# Side-chain swaps in a minibinder against Death on curing protein

The target is Death on curing protein from Rhizobiaceae: MPAEAIIKFNRQQVALTEENYALLFPEKLDGAIMRPQNSFYYDGNSDVVSLSVNLMLSVASAHAFEQGNKRTGFVSGYAFLLSNGYDIRADLLDSAYLGQAFTDLIKRVRTASEFEAILKANVFAV

The starting design is a 63-residue minibinder: MTLLEQLEQKIANLTKKYEKAIRKARKEIGSGPSLELDIFRLFVPFLAEVLHAEIRYMREAAQ

The predicted pose of the binder on its target:
Amino acid sequence: MPAEAIIKFNRQQVALTEENYALLFPEKLDGAIMRPQNSFYYDGNSDVVSLSVNLMLSVASAHAFEQGNKRTGFVSGYAFLLSNGYDIRADLLDSAYLGQAFTDLIKRVRTASEFEAILKANVFAV
Amino acid sequence: MTLLEQLEQKIANLTKKYEKAIRKARKEIGSGPSLELDIFRLFVPFLAEVLHAEIRYMREAAQ
């Protein structure tokens, strides 16, 4: 996932919510992008959903942006899924459940495996 | 209309719809965790529509 795409996602999000755009720590963003790449290339992880969740967590937790880190993390992983030929069912996307489950994942109340299972049950090939 | 103009129109319409929904949520909830969750819930389907429109455009333009 290119850094420019993730930056674009953050700028769009914070503009729509009237929050300030700033990329405070570009090096933290670069590090966050590398974590799922390292999982793919060095650990042999080719599970697209697992890599997507890795990217979501990495970007949301890096705090590279002034505002919108959680939203930017989610959108980055979702765009990664779409670019690899998968989409998420609309009824999950429209539900409060997905947002709460992702928030719980960020807070470490829910494991990555549990969140991946939610996504895998709702992902389909496009 | 060109393919690019159609994409731009669709994104503009989606953006307007999402902004209106965000303003409504701010008025009803104010601030705090409930607003953040509601903003996130509204963001996800908006993003899905924008990304789908962009992917469709790129496929058609590459013909």

All structures and outcomes here are computed predictions, not experimental results.

The site is mostly helical, and the binder's second helix covers much of it. Binder F40 sits against target R71, F74, G99 and F102, while binder F43, V44, L47 and L51 follow a largely hydrophobic surface that includes target F74, V75, Y78 and L82. Further along, binder H52 hydrogen-bonds to target D87, and binder E54 forms a salt bridge with target K8. The binder's first helix meets one edge of the site, at target L16 and T17.

## Y18H and L51W

With Y to H at position 18 and L to W at position 51, binding is expected to decrease relative to the running best, here the starting design. Binder Y18 rests on target L16, and binder L51 on target Y78, A79 and L82. Tryptophan may be too bulky there, but the variant cannot be placed reliably, so its contacts are unknown.

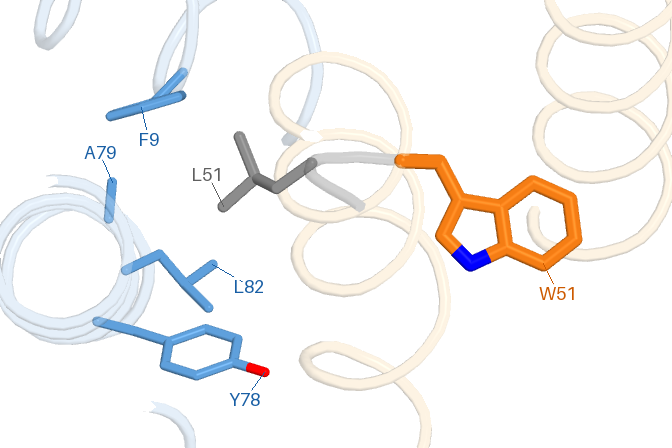
L51W laid onto the earlier pose near target F9, Y78, A79 and L82, with the old side chain gray, the new one orange and target residues blue. Only one of the repeated predictions is pictured each time, with dashes for its possible hydrogen bonds; a bond that most other predictions lack is treated as absent in the text.

## Y18V and E54D

Carrying Y to V at position 18 and E to D at position 54, the binder is predicted to bind worse than the running best. Both swaps shorten a side chain, one reaching target L16 and the other pairing with target K8. Lost reach is a plausible cause, though there is no dependable pose to confirm it.

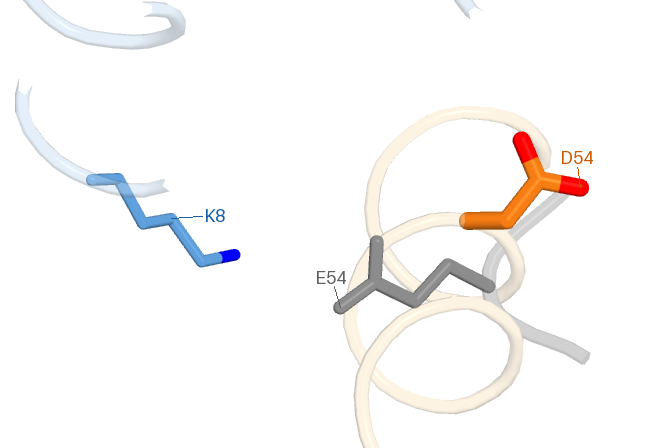
E54D laid onto the earlier pose beside target K8.

## R41L and L51Y

The predicted affinity conferred by R to L at position 41 and L to Y at position 51 trails that of the running best. Binder R41 lies along target S95 and A96, which leucine may not reach. Tyrosine brings a ring and a hydroxyl to the hydrophobic patch around target A79. The binding mode is uncertain, and either swap could be responsible.

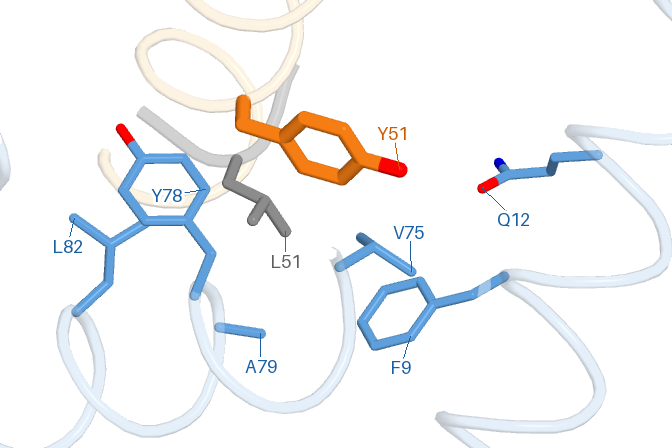
L51Y overlaid on the earlier pose among target F9, Y78, A79 and L82.

## Y18F and F46A

Once Y to F at position 18 and F to A at position 46 are made, binding is expected to fall below the running best. Both original rings contact target L16. Alanine probably leaves that leucine less covered, but the variant has no trustworthy pose, and the hydroxyl lost from binder position 18 could also matter.

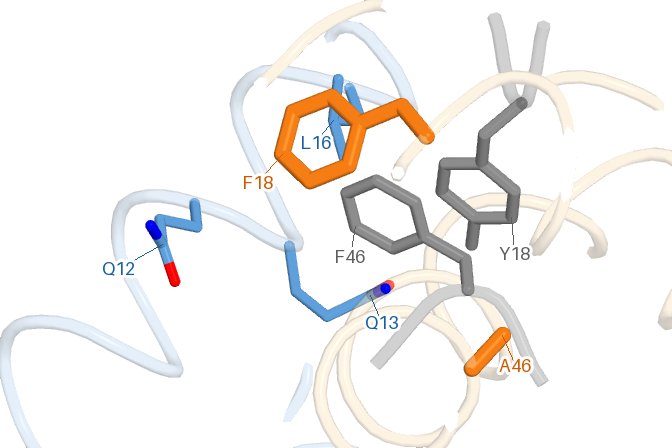
Y18F and F46A laid onto the earlier pose near target Q12, Q13 and L16.

## I39V and L47P

With I to V at position 39 and L to P at position 47, the modelled binder binds worse than the running best. Binder I39 contacts target T17 and R71, and binder L47 contacts target V75 and Y78. The new contacts are unresolved. Proline is the natural suspect, since it removes a backbone hydrogen bond in the middle of the main binding helix.

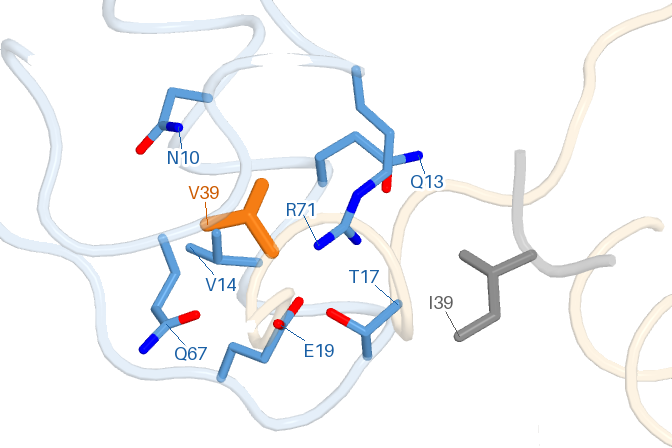
I39V overlaid on the earlier pose near target Q13, T17 and R71.

## Y18H

The computed affinity with Y to H at position 18 alone trails that of the running best, so this swap is unfavorable even without tryptophan at binder position 51. The smaller, more polar histidine may cover target L16 less well, although no reliable pose shows this.

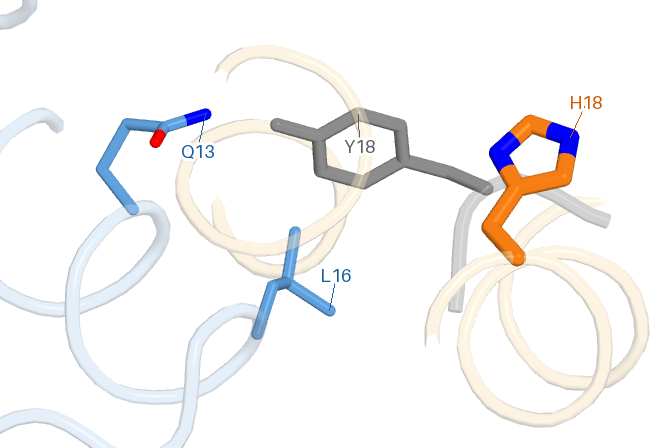
Y18H laid onto the earlier pose beside target Q13 and L16.

## F40H and R41Y

With F to H at position 40 and R to Y at position 41, binding is expected to decrease relative to the running best. Histidine puts polar nitrogens where binder F40 meets target F74 and F102, and tyrosine replaces a flexible, charged chain beside target S95 and A96. Either could hurt, and the variant's placement is too uncertain to say more.

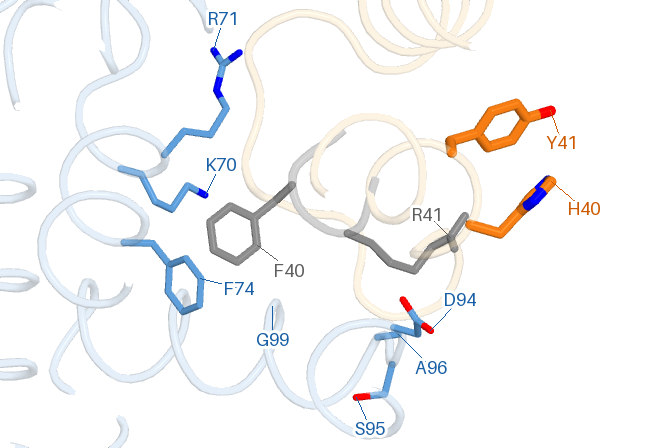
F40H and R41Y overlaid on the earlier pose near target R71, F74, S95, A96 and G99.

## L47R and E54R

Carrying L to R at position 47 and E to R at position 54, the binder is predicted to bind worse than the running best, which is still the starting design. No convincing pose emerges. In the original arrangement, one arginine would bring charge against target V75 and Y78, and the other would likely repel target K8.

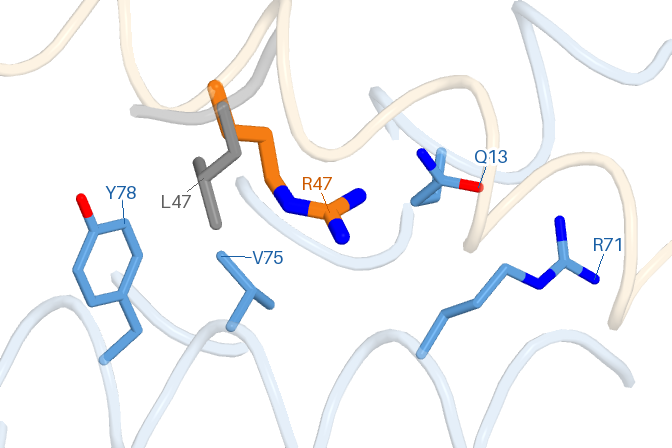
L47R laid onto the earlier pose among target Q13, R71, V75 and Y78.

## F43V

The predicted affinity conferred by F to V at position 43 far exceeds that of the running best, and this variant takes its place. Valine keeps the contacts with target Q13 and R71 and gives up target V75. Elsewhere, binder L47 leaves target Y78, but binder I22, L37 and F40 gain target L16, Q100 and L98, respectively. Gains on both helices suggest that the phenylalanine was propping the surfaces apart, and that a smaller side chain lets the binder settle.

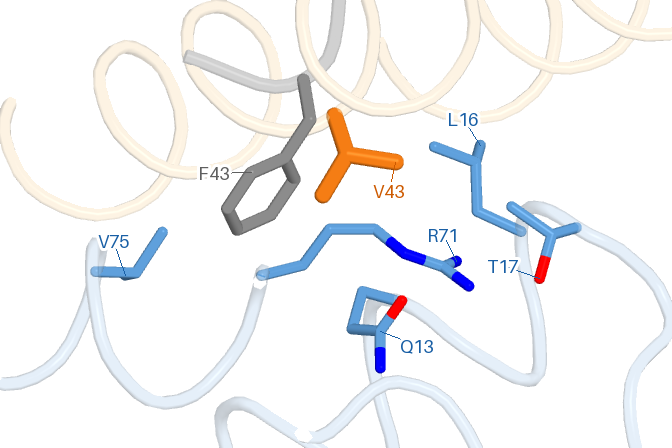
F43V with target Q13, L16, T17, R71 and V75.

## E19K and L47S

Once E to K at position 19 and L to S at position 47 are added, binding is expected to increase relative to the running best. Both are carried forward. Binder position 19 shifts from target L16 to target E18, whose negative charge should suit lysine. Serine keeps target V75 while dropping leucine's contacts with target Q12 and Q13, perhaps easing crowding. The two contributions cannot be separated here.

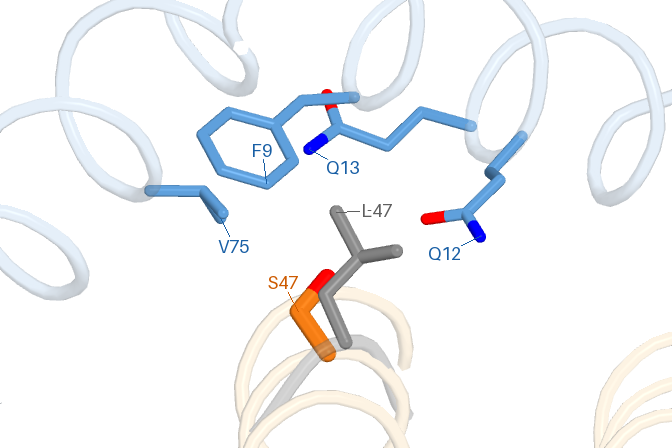
L47S with target F9, Q12, Q13 and V75.

## R23G and R41V

With R to G at position 23 and R to V at position 41, the binder is predicted to bind far worse than the running best. Glycine removes a salt bridge to target E18 and may loosen the first helix. Valine keeps target A96 but loses target S95 and a hydrogen bond to the backbone of target D94. Binder F40 and P45 also lose target L98 and D94, respectively. Stripping polar links from two target loops at once probably accounts for much of the drop.

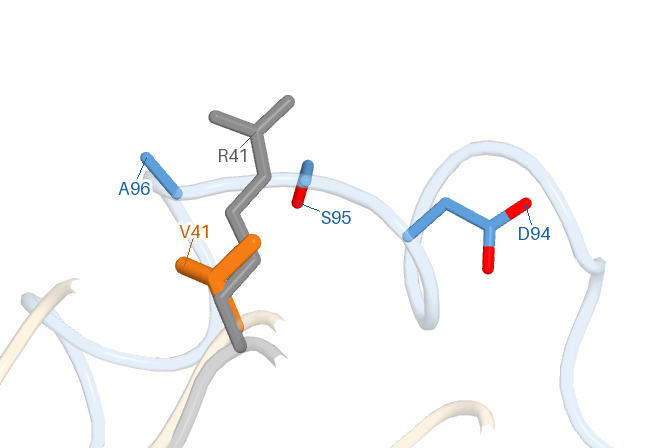
R41V with target D94, S95 and A96.

## K19E and F40Y

The computed affinity with K to E at position 19 and F to Y at position 40 falls far short of the running best. Glutamate puts a like charge near target E18. Tyrosine contacts target K70 and R71 but loses target F74, L98, G99 and F102, as though the pocket cannot accept its hydroxyl. Binder L37 and R41 lose contacts too. Both swaps may contribute.

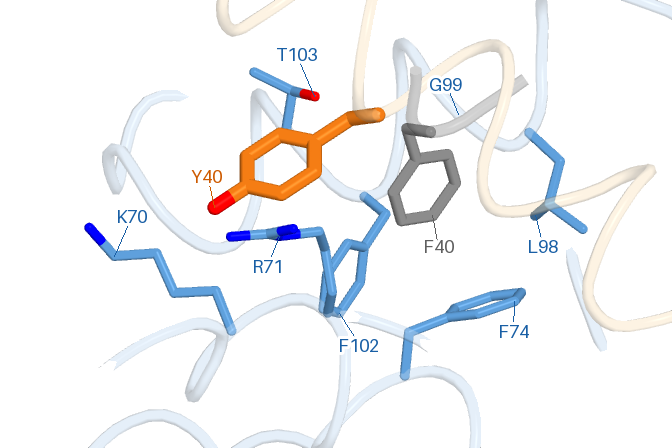
F40Y with target K70, R71, F74, L98, G99 and F102.

## F40H

With F to H at position 40 alone, binding is expected to decrease relative to the running best. Histidine holds target F74 and G99 but loses target R71, L98 and F102, and binder L37 comes away from target Q100. The pocket appears to prefer a fully nonpolar ring.

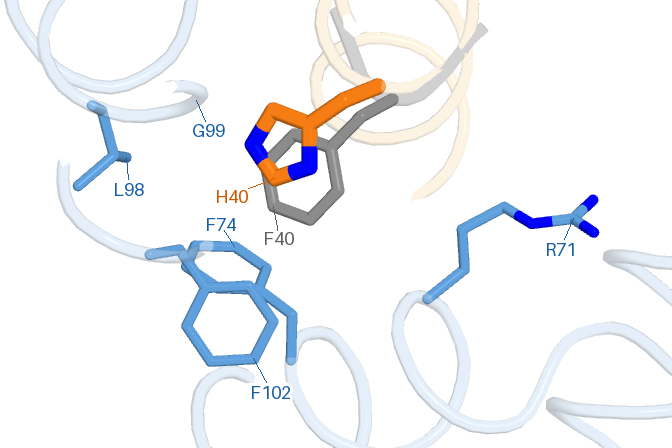
F40H with target R71, F74, L98, G99 and F102.

## R26Y and P45L

Carrying R to Y at position 26 and P to L at position 45, the binder is predicted to bind better, and it becomes the running best. Tyrosine only grazes target T17, giving up arginine's hydrogen bond to that backbone. Leucine keeps proline's contact with target D94 and adds target L93. Binder R41 trades its backbone hydrogen bond to target D94 for a salt bridge and leaves target A96, while binder F40 gains target K70. Replacing a proline inside a helix is an attractive explanation, but neither swap is tested alone.

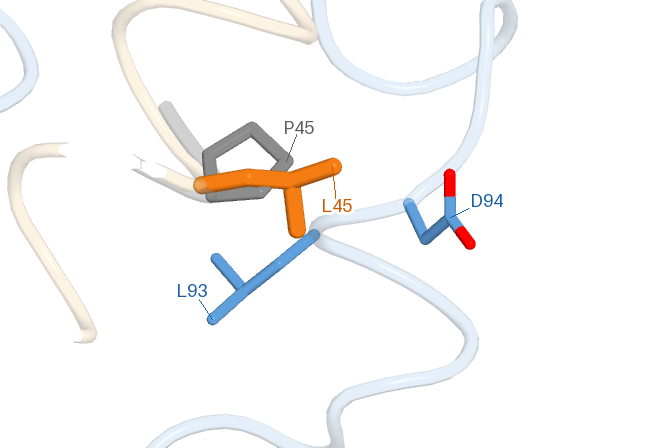
P45L with target L93 and D94.

## T15I and K19L

The predicted affinity conferred by T to I at position 15 and K to L at position 19 roughly equals that of the running best, so neither is kept. Binder position 15 only brushes target L16 with either residue. Binder K19 now lies against target L16, and leucine contacts both target L16 and E18. Binder Y26 gains a hydrogen bond to the backbone of target T17, and binder I39 closes on target R71, yet these additions bring no clear benefit.

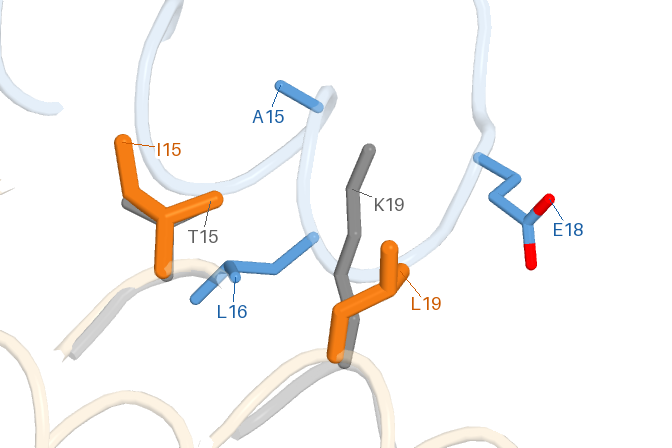
K19L and T15I with target A15, L16 and E18.

## T15I and I39V

With T to I at position 15 and I to V at position 39, binding is expected to stay about level, and the running best stands. Binder position 15 still skims target L16. Binder I39 only just reaches target T17 and R71, and valine retains the first of those light touches. Such marginal contacts probably leave little to gain or lose.

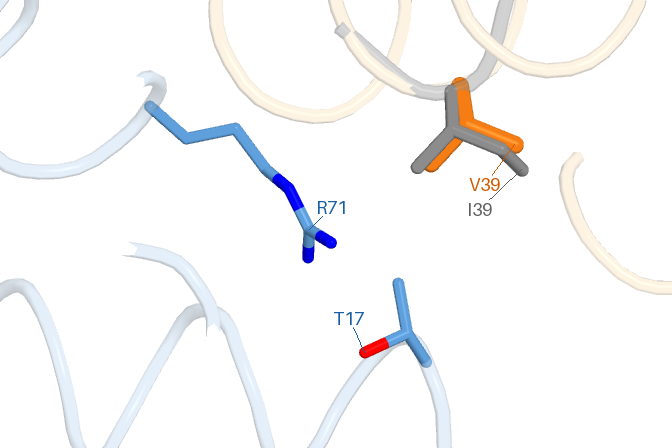
I39V with target T17 and R71.

## F46Y and L51I

Carrying F to Y at position 46 and L to I at position 51, the modelled binder binds much like the running best and does not replace it. Tyrosine preserves the ring against target L16. Isoleucine keeps target F9 and L82 but loses target Y78 and A79, while binder I22 and I55 lose target T17 and L82, respectively. The contacts do not explain why these losses cost so little.

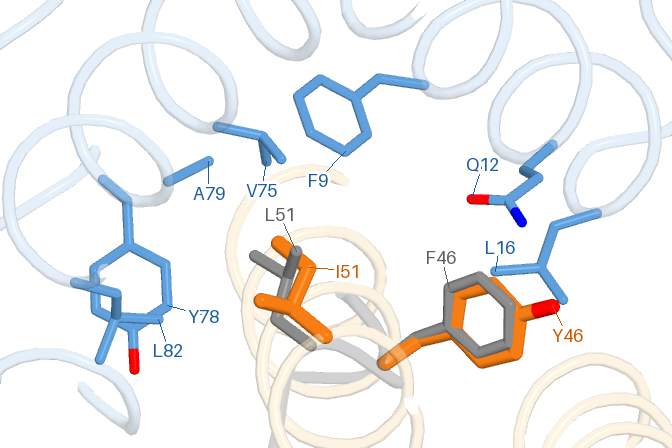
L51I and F46Y with target F9, L16, Y78, A79 and L82.

## F46D

The predicted affinity conferred by F to D at position 46 trails that of the running best by a wide margin. The variant cannot be positioned with confidence. A short, charged aspartate is presumably a poor substitute for a ring against target L16, and it may also destabilize the binder's helix.

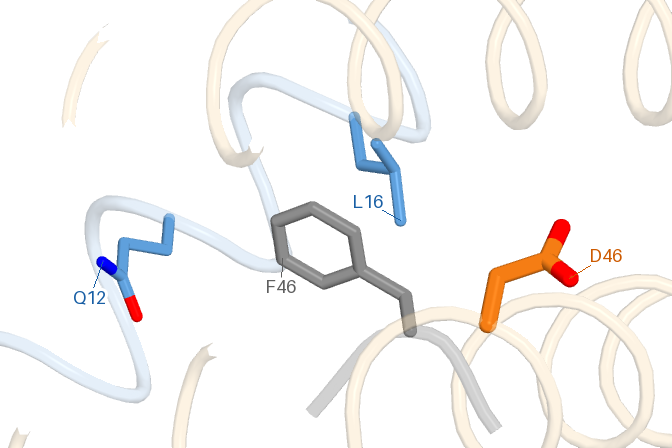
F46D laid onto the earlier pose beside target Q12 and L16.

## I22V and L45V

Once I to V at position 22 and L to V at position 45 are made, binding is expected to stay about level with the running best, and neither is kept. Binder V22 retains target L16 and T17, while binder V45 keeps target D94 but loses target L93. New contacts may compensate: binder K19 reaches target E18, and binder Y26 hydrogen-bonds to the backbone of target T17.

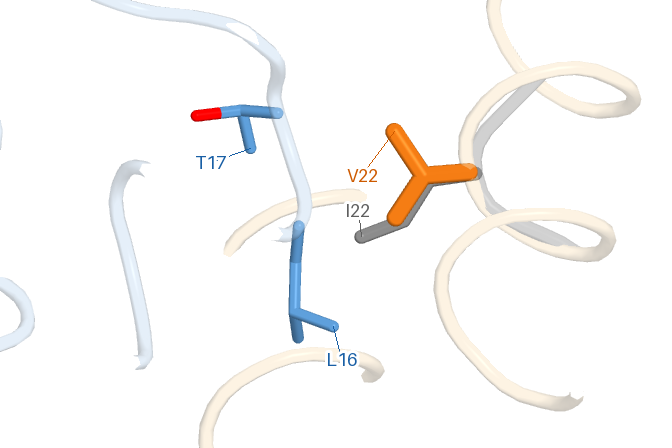
I22V with target L16 and T17.

## The overall best design

The best design carries F to V at position 43, E to K at position 19, L to S at position 47, R to Y at position 26 and P to L at position 45. It is predicted to bind far better than the start, with a confidently modelled interface.

Its sequence is: MTLLEQLEQKIANLTKKYKKAIRKAYKEIGSGPSLELDIFRLVVLFSAEVLHAEIRYMREAAQ

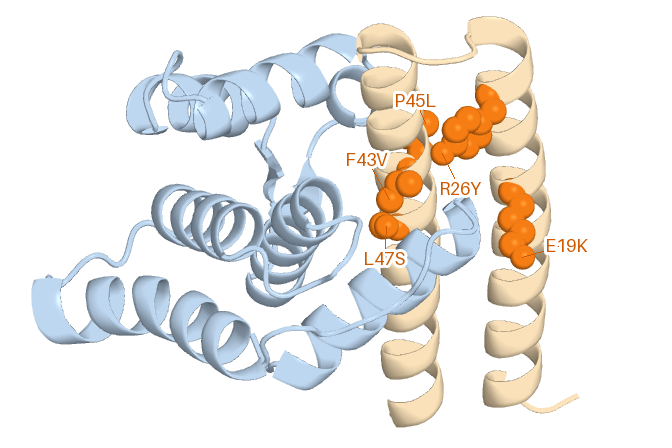
The final complex, with the target pale blue, the binder pale orange and side chains that differ from the start as orange spheres.

## What this target wants from a binder

The predictions favor phenylalanine at binder position 40, in the pocket lined by target F74, L98, G99 and F102, and a compact side chain at binder position 43, where valine gives the one large, isolated gain. Serine at binder position 47 and leucine at 45 also fit, though each arrives with a partner swap.

Around target L16, the favored binder has tyrosine at position 18, an aromatic ring at 46 and an aliphatic residue at 22. Leucine or isoleucine at binder position 51 suits the patch at target F9 and L82. At the rim, binder R23, R41 and E54 pair with the opposite charges of target E18, D94 and K8, and binder H52 hydrogen-bonds to target Y78 and D87.

The predictions argue most directly against histidine at binder position 18 or 40, phenylalanine at 43 and aspartate at 46. Paired swaps also caution against tyrosine at 40, large rings at 51, proline within the second helix, removing the rim arginines, and like charges facing target E18 or K8.